# An antibody Fv against a TfoX N-terminal domain-containing protein

## The starting interface

The starting design is an antibody Fv modelled against helices and loops of a TfoX N-terminal domain-containing protein from the Terrabacteria group. All structures and binding effects described here are computed, not measured.

Target: MFGGIALKLNNRVFACLFKGQLVLKLSKERVDQLVAAHEGENFDPGMGRVMREWVAVDPGTPDEWQALMQEARSFVGALYA

Starting design: VH: QVQLVQSGAEVKKPGSSVKVSCKASGGSFRYSIFSWVRQAPGQGLEWMGWISPFNGRTNYAQKFQGRVIITADESSNTAYMELNSLKSEDTAVYYCAKNFVTSSDDDYGDDPEYSTIWGQGTMVTVSS VL: DIVLTQTPLSLPVSLGDQASISCRSSQSLLSSNGNSYLHWYLQKPGQSPKLLIYKGSNRASGVPDRFSGSGSGTDFTLKISRVEAEDLGVYFCSQYLKGVPVTFGAGTKLELK

In silico complex, binder last:
């Protein structure tokens, strides 16, 4: 499912690279907002359906990706605290 | 039901500023995108910029960079657009628009539905 | 900026006619997942625009099925299978490709002959 590099917090993936995109775990509301802004797309792991708490983002500046990865790390951390 | 209500028409002198409000009801204010688009009389639509209330992040069209300020106030569910150093060519109807995706409780499913709702528009006239 | 060229600029019709409006983009509007970030709006006289079609071919909620969108990348078409009186007005295409300013076509006025 998540081929290649994955980042984990407490053994739970919060970010990975998938087919040249950064895939991030965030709340459904935040994913929806990024999609509404055309700054990300719903993540489809290849089955023709989407995972609502995951967003796929095209390459951007390192600062943009770092900010999104930090947001995802915080979200996953709060889920399992 | 999502609804956007804008402030009333304004008449301004060149060199002054205008601040238009856009009060939203229905749906999430925080997790939506608010855009500002204007339409000069008899002309097409021109995008000015947008704001994410979640984190206050804005994007401005280059033409308006330095003259436009877009803000959002979560306590009143109101977005604002301020345009400074007005000129006669700024005479237009100014629209706010809300971009959002209809949420689902399903964790895995079909693509969510995309929606855009526009305010009624605010006429701003710039004349001597 | 991405230029959207609409044709025709004016489209006279009789009620019940099929209508077809073209929007051509100066560069591709495809995302990496195959979505085309082109939307269609209708603006009736004295009203704000209303969304008809999003991402090239998806009807917005409440839009009658006589409206359909097609195309991908650079060439897009909006069709109305049978024009009704409430369909009259100006149709705009718009692009929302990430990292570029949002732009609109000049509009196509659908009007009675």
């Amino acid at each position: 499912m998540f081929g290649g590099i994955a980042l984990k917090l407490n053994n739970r993936v919060f970010a990975c690279l998938f087919k040249g995109q950064l895939v991030l775990k965030l709340s459904k509301e935040r994913v929806d907002q990024l999609v509404a802004a055309h700054e990300g797309e719903n993540f489809d792991p290849g089955m023709g359906r989407v995972m609502r708490e995951w967003v796929a983002v095209d390459p951007g500046t390192p600062d943009e990706w770092q900010a999104l990865m930090q947001e995802a790390r915080s979200f996953v951390g709060a889920l399992y605290a | 039901q999502v609804q956007l209500v804008q402030s009333g028409a304004e008449v301004k002198k060149p060199g002054s500023s205008v601040k238009v409000s856009c009060k939203a009801s229905g749906g999430s204010f925080r997790y939506s995108i608010f855009s500002w688009v204007r339409q000069a009389p008899g002309q097409g639509l021109e995008w000015m910029g947008w704001i994410s209330p979640f984190n206050g992040r804005t994007n401005y069209a280059q033409k308006f960079q330095g003259r436009v300020i877009i803000t959002a106030d979560e306590s009143s569910n109101t977005a604002y657009m301020e345009l400074n150093s007005l000129k006669s060519e700024d005479t237009a109807v100014y629209y706010c628009a809300k971009n959002f995706v209809t949420s689902s409780d399903d964790d895995y499913g079909d693509d969510p539905e995309y929606s855009t709702i526009w305010g009624q528009g605010t006429m701003v006239t710039v004349s001597s | 900026d991405i230029v959207l060229t609409q044709t025709p600029l004016s489209l006279p019709v009789s009620l019940g006619d099929q209508a077809s409006i073209s929007c051509r983009s100066s560069q591709s509007l495809l995302s990496s997942n195959g979505n085309s970030y082109l939307h269609w709006y209708l603006q009736k006289p004295g009203q704000s625009p209303k969304l008809l079609i999003y991402k090239g071919s998806n009807r917005a909620s409440g839009v009658p099925d006589r409206f359909s969108g097609s195309g991908s990348g650079t060439d897009f078409t909006l069709k109305i299978s049978r024009v009704e009186a409430e369909d009259l007005g100006v149709y705009f295409c718009s692009q929302y490709l990430k990292g570029v300013p949002v732009t609109f076509g000049a509009g196509t006025k659908l009007e009675l002959k």

Numbering is sequential along each chain; binder residues carry VH or VL, and unprefixed residues belong to the target. CDR-H1 and CDR-H2 meet the helix bearing R30, Q33 and A37. CDR-H3 reaches K28 and follows the loop from P45 to R52, while VL gathers around H38 and E41. Each mutant is made from, and compared with, the best design so far, called the incumbent.

## The VH contacts

If the binder undergoes VH G109K, its complex is predicted to form far less readily. The glycine makes a main-chain hydrogen bond with V50, whereas the mutant cannot be placed reliably. Repulsion between lysine and nearby R49 and R52 is a plausible cause.

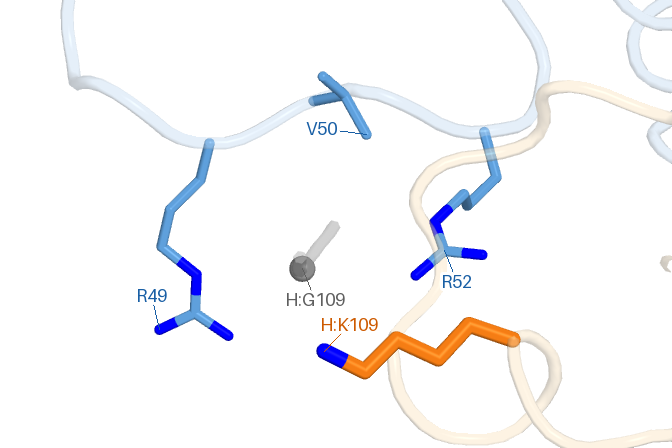
VH G109K laid onto the earlier pose near R49, V50 and R52, with the old residue gray, the new orange and the target blue. The close-ups each come from a single predicted structure, whose polar contacts are dashed; a bond that most other predictions lack is treated as absent in the text.

The model suggests that VH I33N leaves binding about unchanged, so the starting design stays. Isoleucine rests against Q33 and A37; asparagine keeps the A37 contact and hydrogen-bonds to the Q33 backbone. That bond may offset packing lost elsewhere, at V35 and P45.

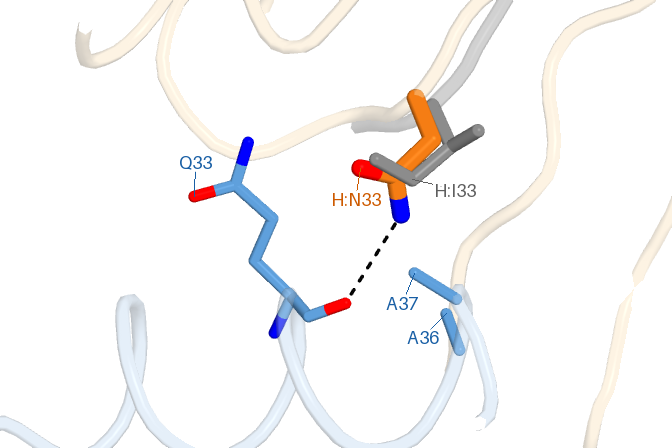
VH I33N with Q33, A36 and A37.

## VL around H38 and E41

The binder bearing VL S31N is expected to stick better, and it becomes the incumbent. Both side chains hydrogen-bond to E41, but VL S32 now lies against Q21 and VL N33 bonds to it. CDR-H1 meanwhile trades contacts with Q33 for one with A36. The benefit may come from this reseating around the longer amide.

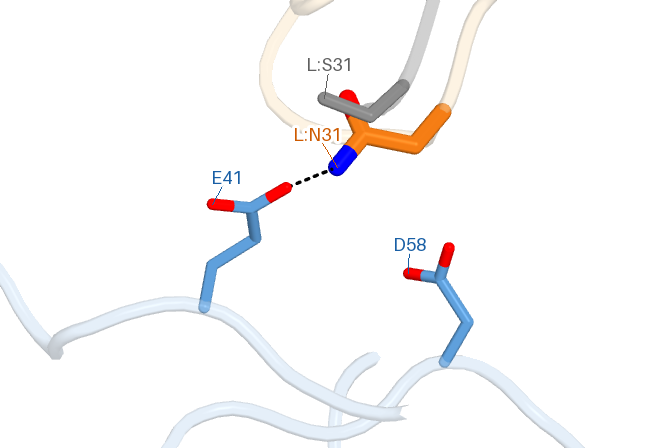
VL S31N with E41 and D58.

With VL Y96N, the complex is predicted to form less readily. The tyrosine ring leans on H38, which the shorter asparagine hardly reaches. The Fv also loses its new Q21 contacts and returns to Q33, suggesting that a large side chain here helps position VL.

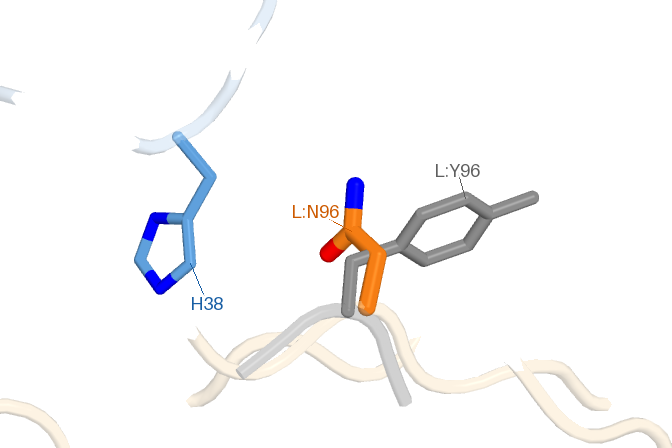
VL Y96N with H38.

## CDR-H3 between K28 and R52

The modelled complex suggests that VH D107N does not appreciably change binding, and aspartate is retained. Its salt bridge to K28 gives way to a hydrogen bond and packing, while the main-chain bond with R52 survives. The negative charge appears dispensable.

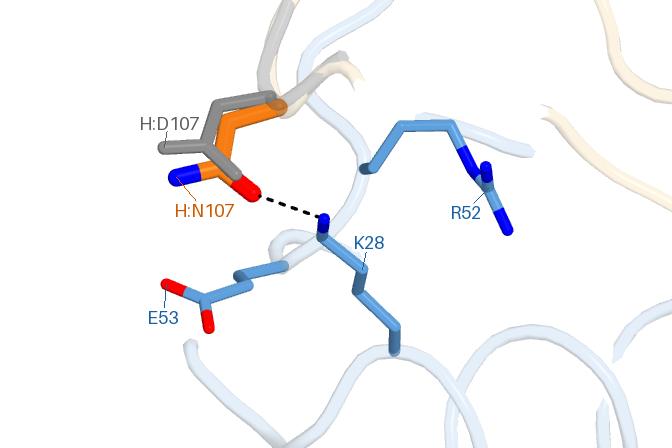
VH D107N with K28, R52 and E53.

The mutant bearing VH D107W is expected to stick worse than the incumbent. Tryptophan also preserves the main-chain bond with R52, but nothing replaces the salt bridge, and VH D105 loses its own bond to K28. A compact polar group seems to suit this lysine better than a bulky ring.

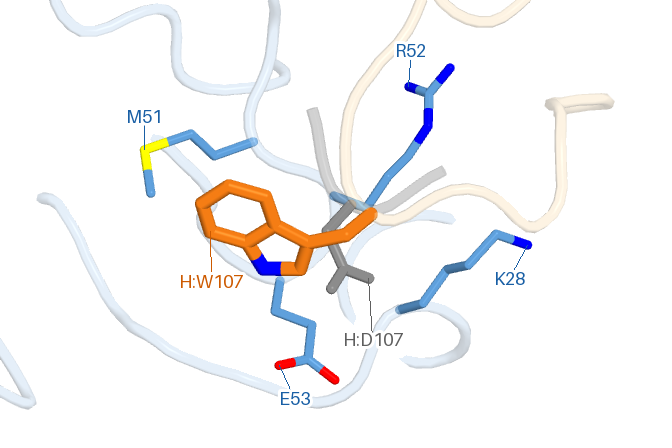
VH D107W with K28, M51, R52 and E53.

## CDR-H1 and CDR-L1

If the binder undergoes VH I33Y, its complex is predicted to form far less readily. Isoleucine sits against A36 and A37, and no dependable arrangement emerges for tyrosine. Alanines let a partner approach a helix closely, so there is probably little room for the ring.

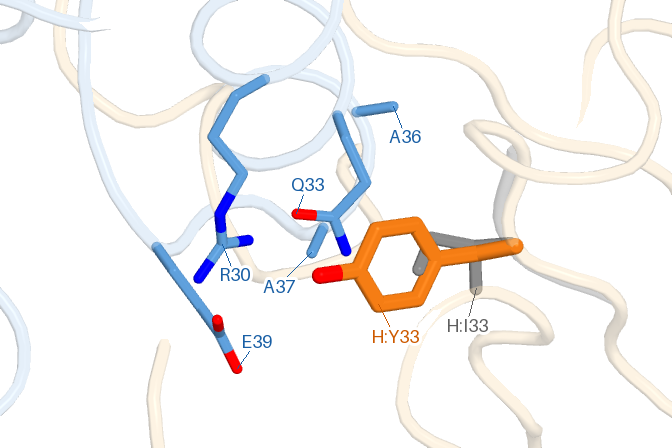
VH I33Y laid onto the earlier pose near R30, Q33, A36, A37 and E39.

The model indicates that VL S32D loosens binding. Serine touches Q21 and hydrogen-bonds to D58, whereas aspartate sets one carboxylate beside another. Exchanging a hydrogen-bond donor for a repelling charge likely explains the loss.

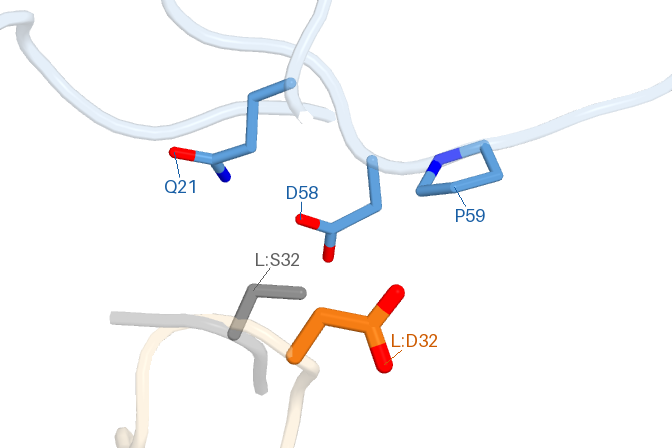
VL S32D with Q21, D58 and P59.

## CDR-H3 along the P45–R52 loop

The binder bearing VH Y108M is expected to stick about as well as the incumbent, which stays. Methionine keeps the backbone hydrogen bond to R49 and the packing against R49 and M51, but gives up tyrosine's contacts with P45 and V50. The ring's wider reach apparently adds little.

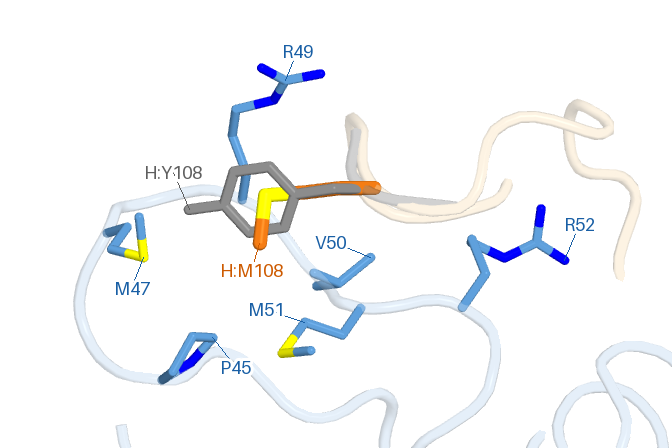
VH Y108M with P45, M47 and R49 through R52.

With VH G109F, the complex is predicted to form more readily, and the replacement is carried forward. Phenylalanine retains glycine's main-chain bond with V50 and lays its ring against V50 and R52. Valine offers a hydrophobic surface and arginine pairs well with aromatic faces, which may account for the gain. Nearby, VH S103 picks up hydrogen bonds to K28 as VH D107 loses its salt bridge there.

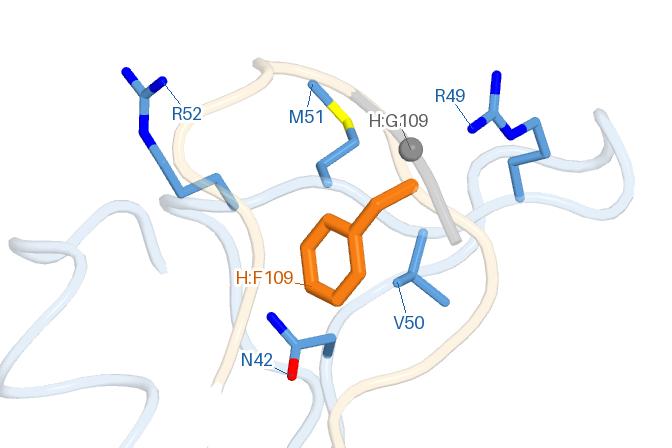
VH G109F with N42 and R49 through R52.

## CDR-L3 beside H38

The modelled complex suggests that VL Y96W tightens binding, making this mutant the incumbent. Tryptophan lacks tyrosine's backbone hydrogen bond to H38, but its broader ring covers both H38 and A37. Together with the asparagine result, this points to a preference for aromatic surface. A new salt bridge from VL K98 to E64 may also help, although VL H39 loses its packing against H38.

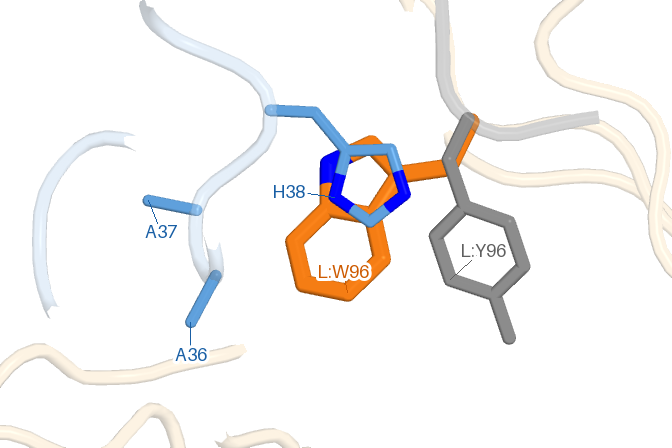
VL Y96W with A36, A37 and H38.

## Across the VH loops

The binder bearing VH F109P is expected to stick worse than the incumbent. Proline has no amide hydrogen to donate, and both the main-chain bond with V50 and the ring's contacts with V50 and R52 disappear. It merely grazes R49, and either loss could contribute to the decline.

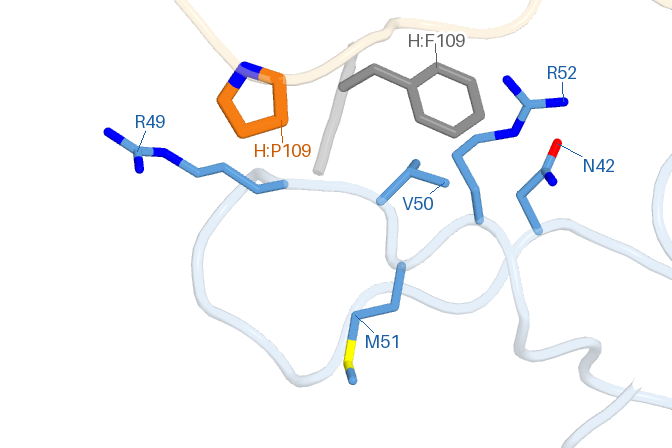
VH F109P with N42 and R49 through R52.

If the binder undergoes VH F54Q, its complex is predicted to form about as readily, and phenylalanine is kept. Both side chains lie against R30, so this contact does not seem to require a ring. CDR-H1 regains contacts with Q33, without evident net benefit.

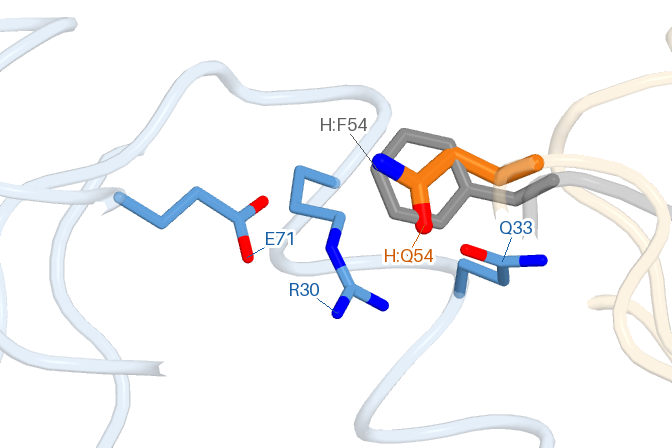
VH F54Q with R30, Q33 and E71.

The model suggests that VH I33L loosens binding. Isoleucine meets both A36 and A37, whereas leucine meets only A37, which VL W96 no longer touches. Because the isomers differ mainly in where they branch, shape probably matters more here than hydrophobicity, consistent with the tolerance of asparagine.

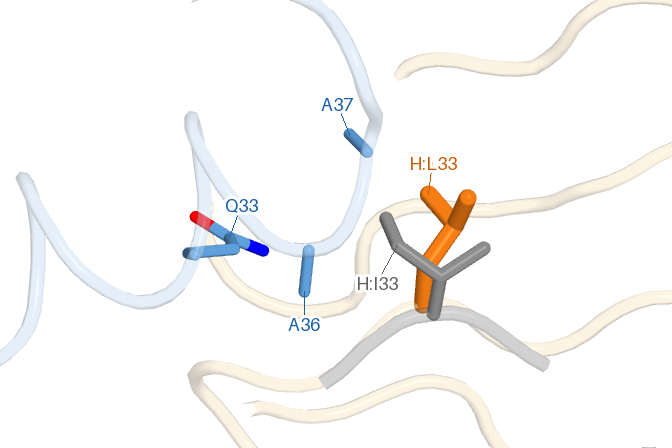
VH I33L with Q33, A36 and A37.

The mutant bearing VH F109M is expected to hold the target less well. Methionine preserves the main-chain bond with V50 and the contact with R52, but no longer packs against V50, and VH S103 loses its bonds to K28. A flexible chain seems unable to span this surface as the flat ring does.

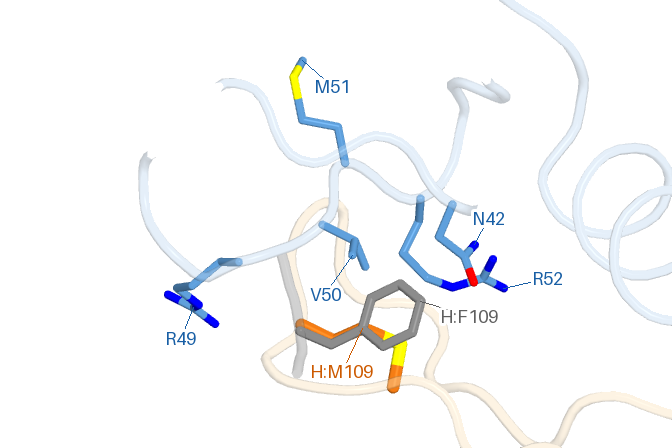
VH F109M with N42 and R49 through R52.

With VH S104D, the complex is predicted to form less readily. Serine and aspartate alike only skim K28 and R52, so local contacts do not explain the result. The salt bridge between VL K98 and E64 is lost, though its connection to the replacement is unclear.

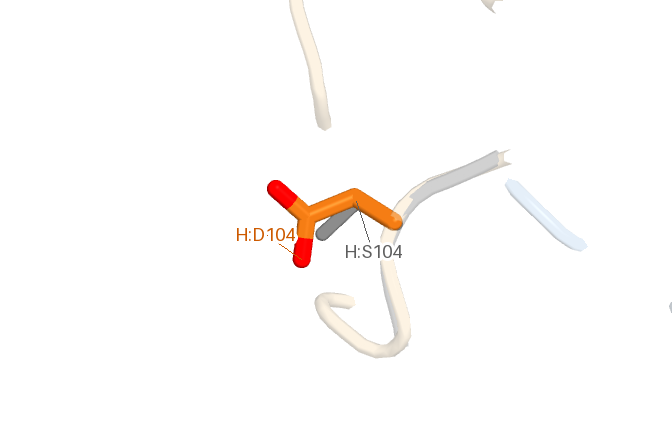
VH S104D, with no target residue near enough to be drawn.

## The interface as a whole

The best design combines VL S31N, VH G109F and VL Y96W. It is predicted to bind far better than the starting design, through a confidently modelled interface.

Final design: VH: QVQLVQSGAEVKKPGSSVKVSCKASGGSFRYSIFSWVRQAPGQGLEWMGWISPFNGRTNYAQKFQGRVIITADESSNTAYMELNSLKSEDTAVYYCAKNFVTSSDDDYFDDPEYSTIWGQGTMVTVSS VL: DIVLTQTPLSLPVSLGDQASISCRSSQSLLNSNGNSYLHWYLQKPGQSPKLLIYKGSNRASGVPDRFSGSGSGTDFTLKISRVEAEDLGVYFCSQWLKGVPVTFGAGTKLELK

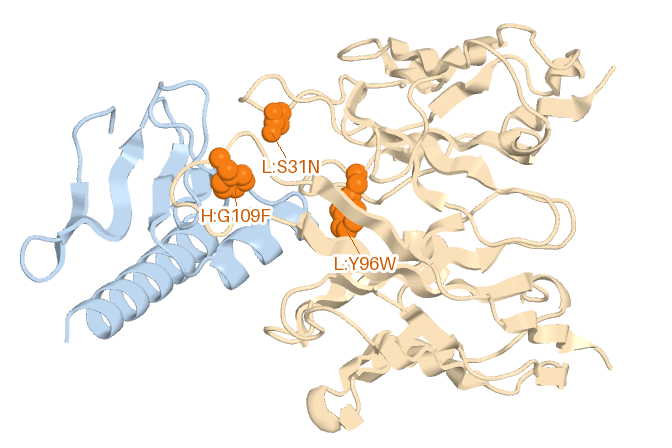
The whole final complex, with the target pale blue, the binder pale orange and the replaced side chains as orange spheres.

The predictions favor aromatic rings at two sites: phenylalanine at VH 109, covering V50 and R52 with its main-chain bond intact, and tryptophan at VL 96, covering A37 and H38. Facing acidic E41 and D58, they favor neutral hydrogen-bond donors, namely asparagine at VL 31 and serine at VL 32. VH 33 calls for a close fit to the helix, which isoleucine or asparagine provides. There is also latitude for aspartate or asparagine at VH 107, tyrosine or methionine at VH 108, and phenylalanine or glutamine at VH 54.

The predictions weigh most heavily against lysine at VH 109 and tyrosine at VH 33. They also disfavor proline or methionine in place of VH F109, leucine at VH 33, tryptophan at VH 107, asparagine at VL 96, and aspartate at VL 32 or VH 104.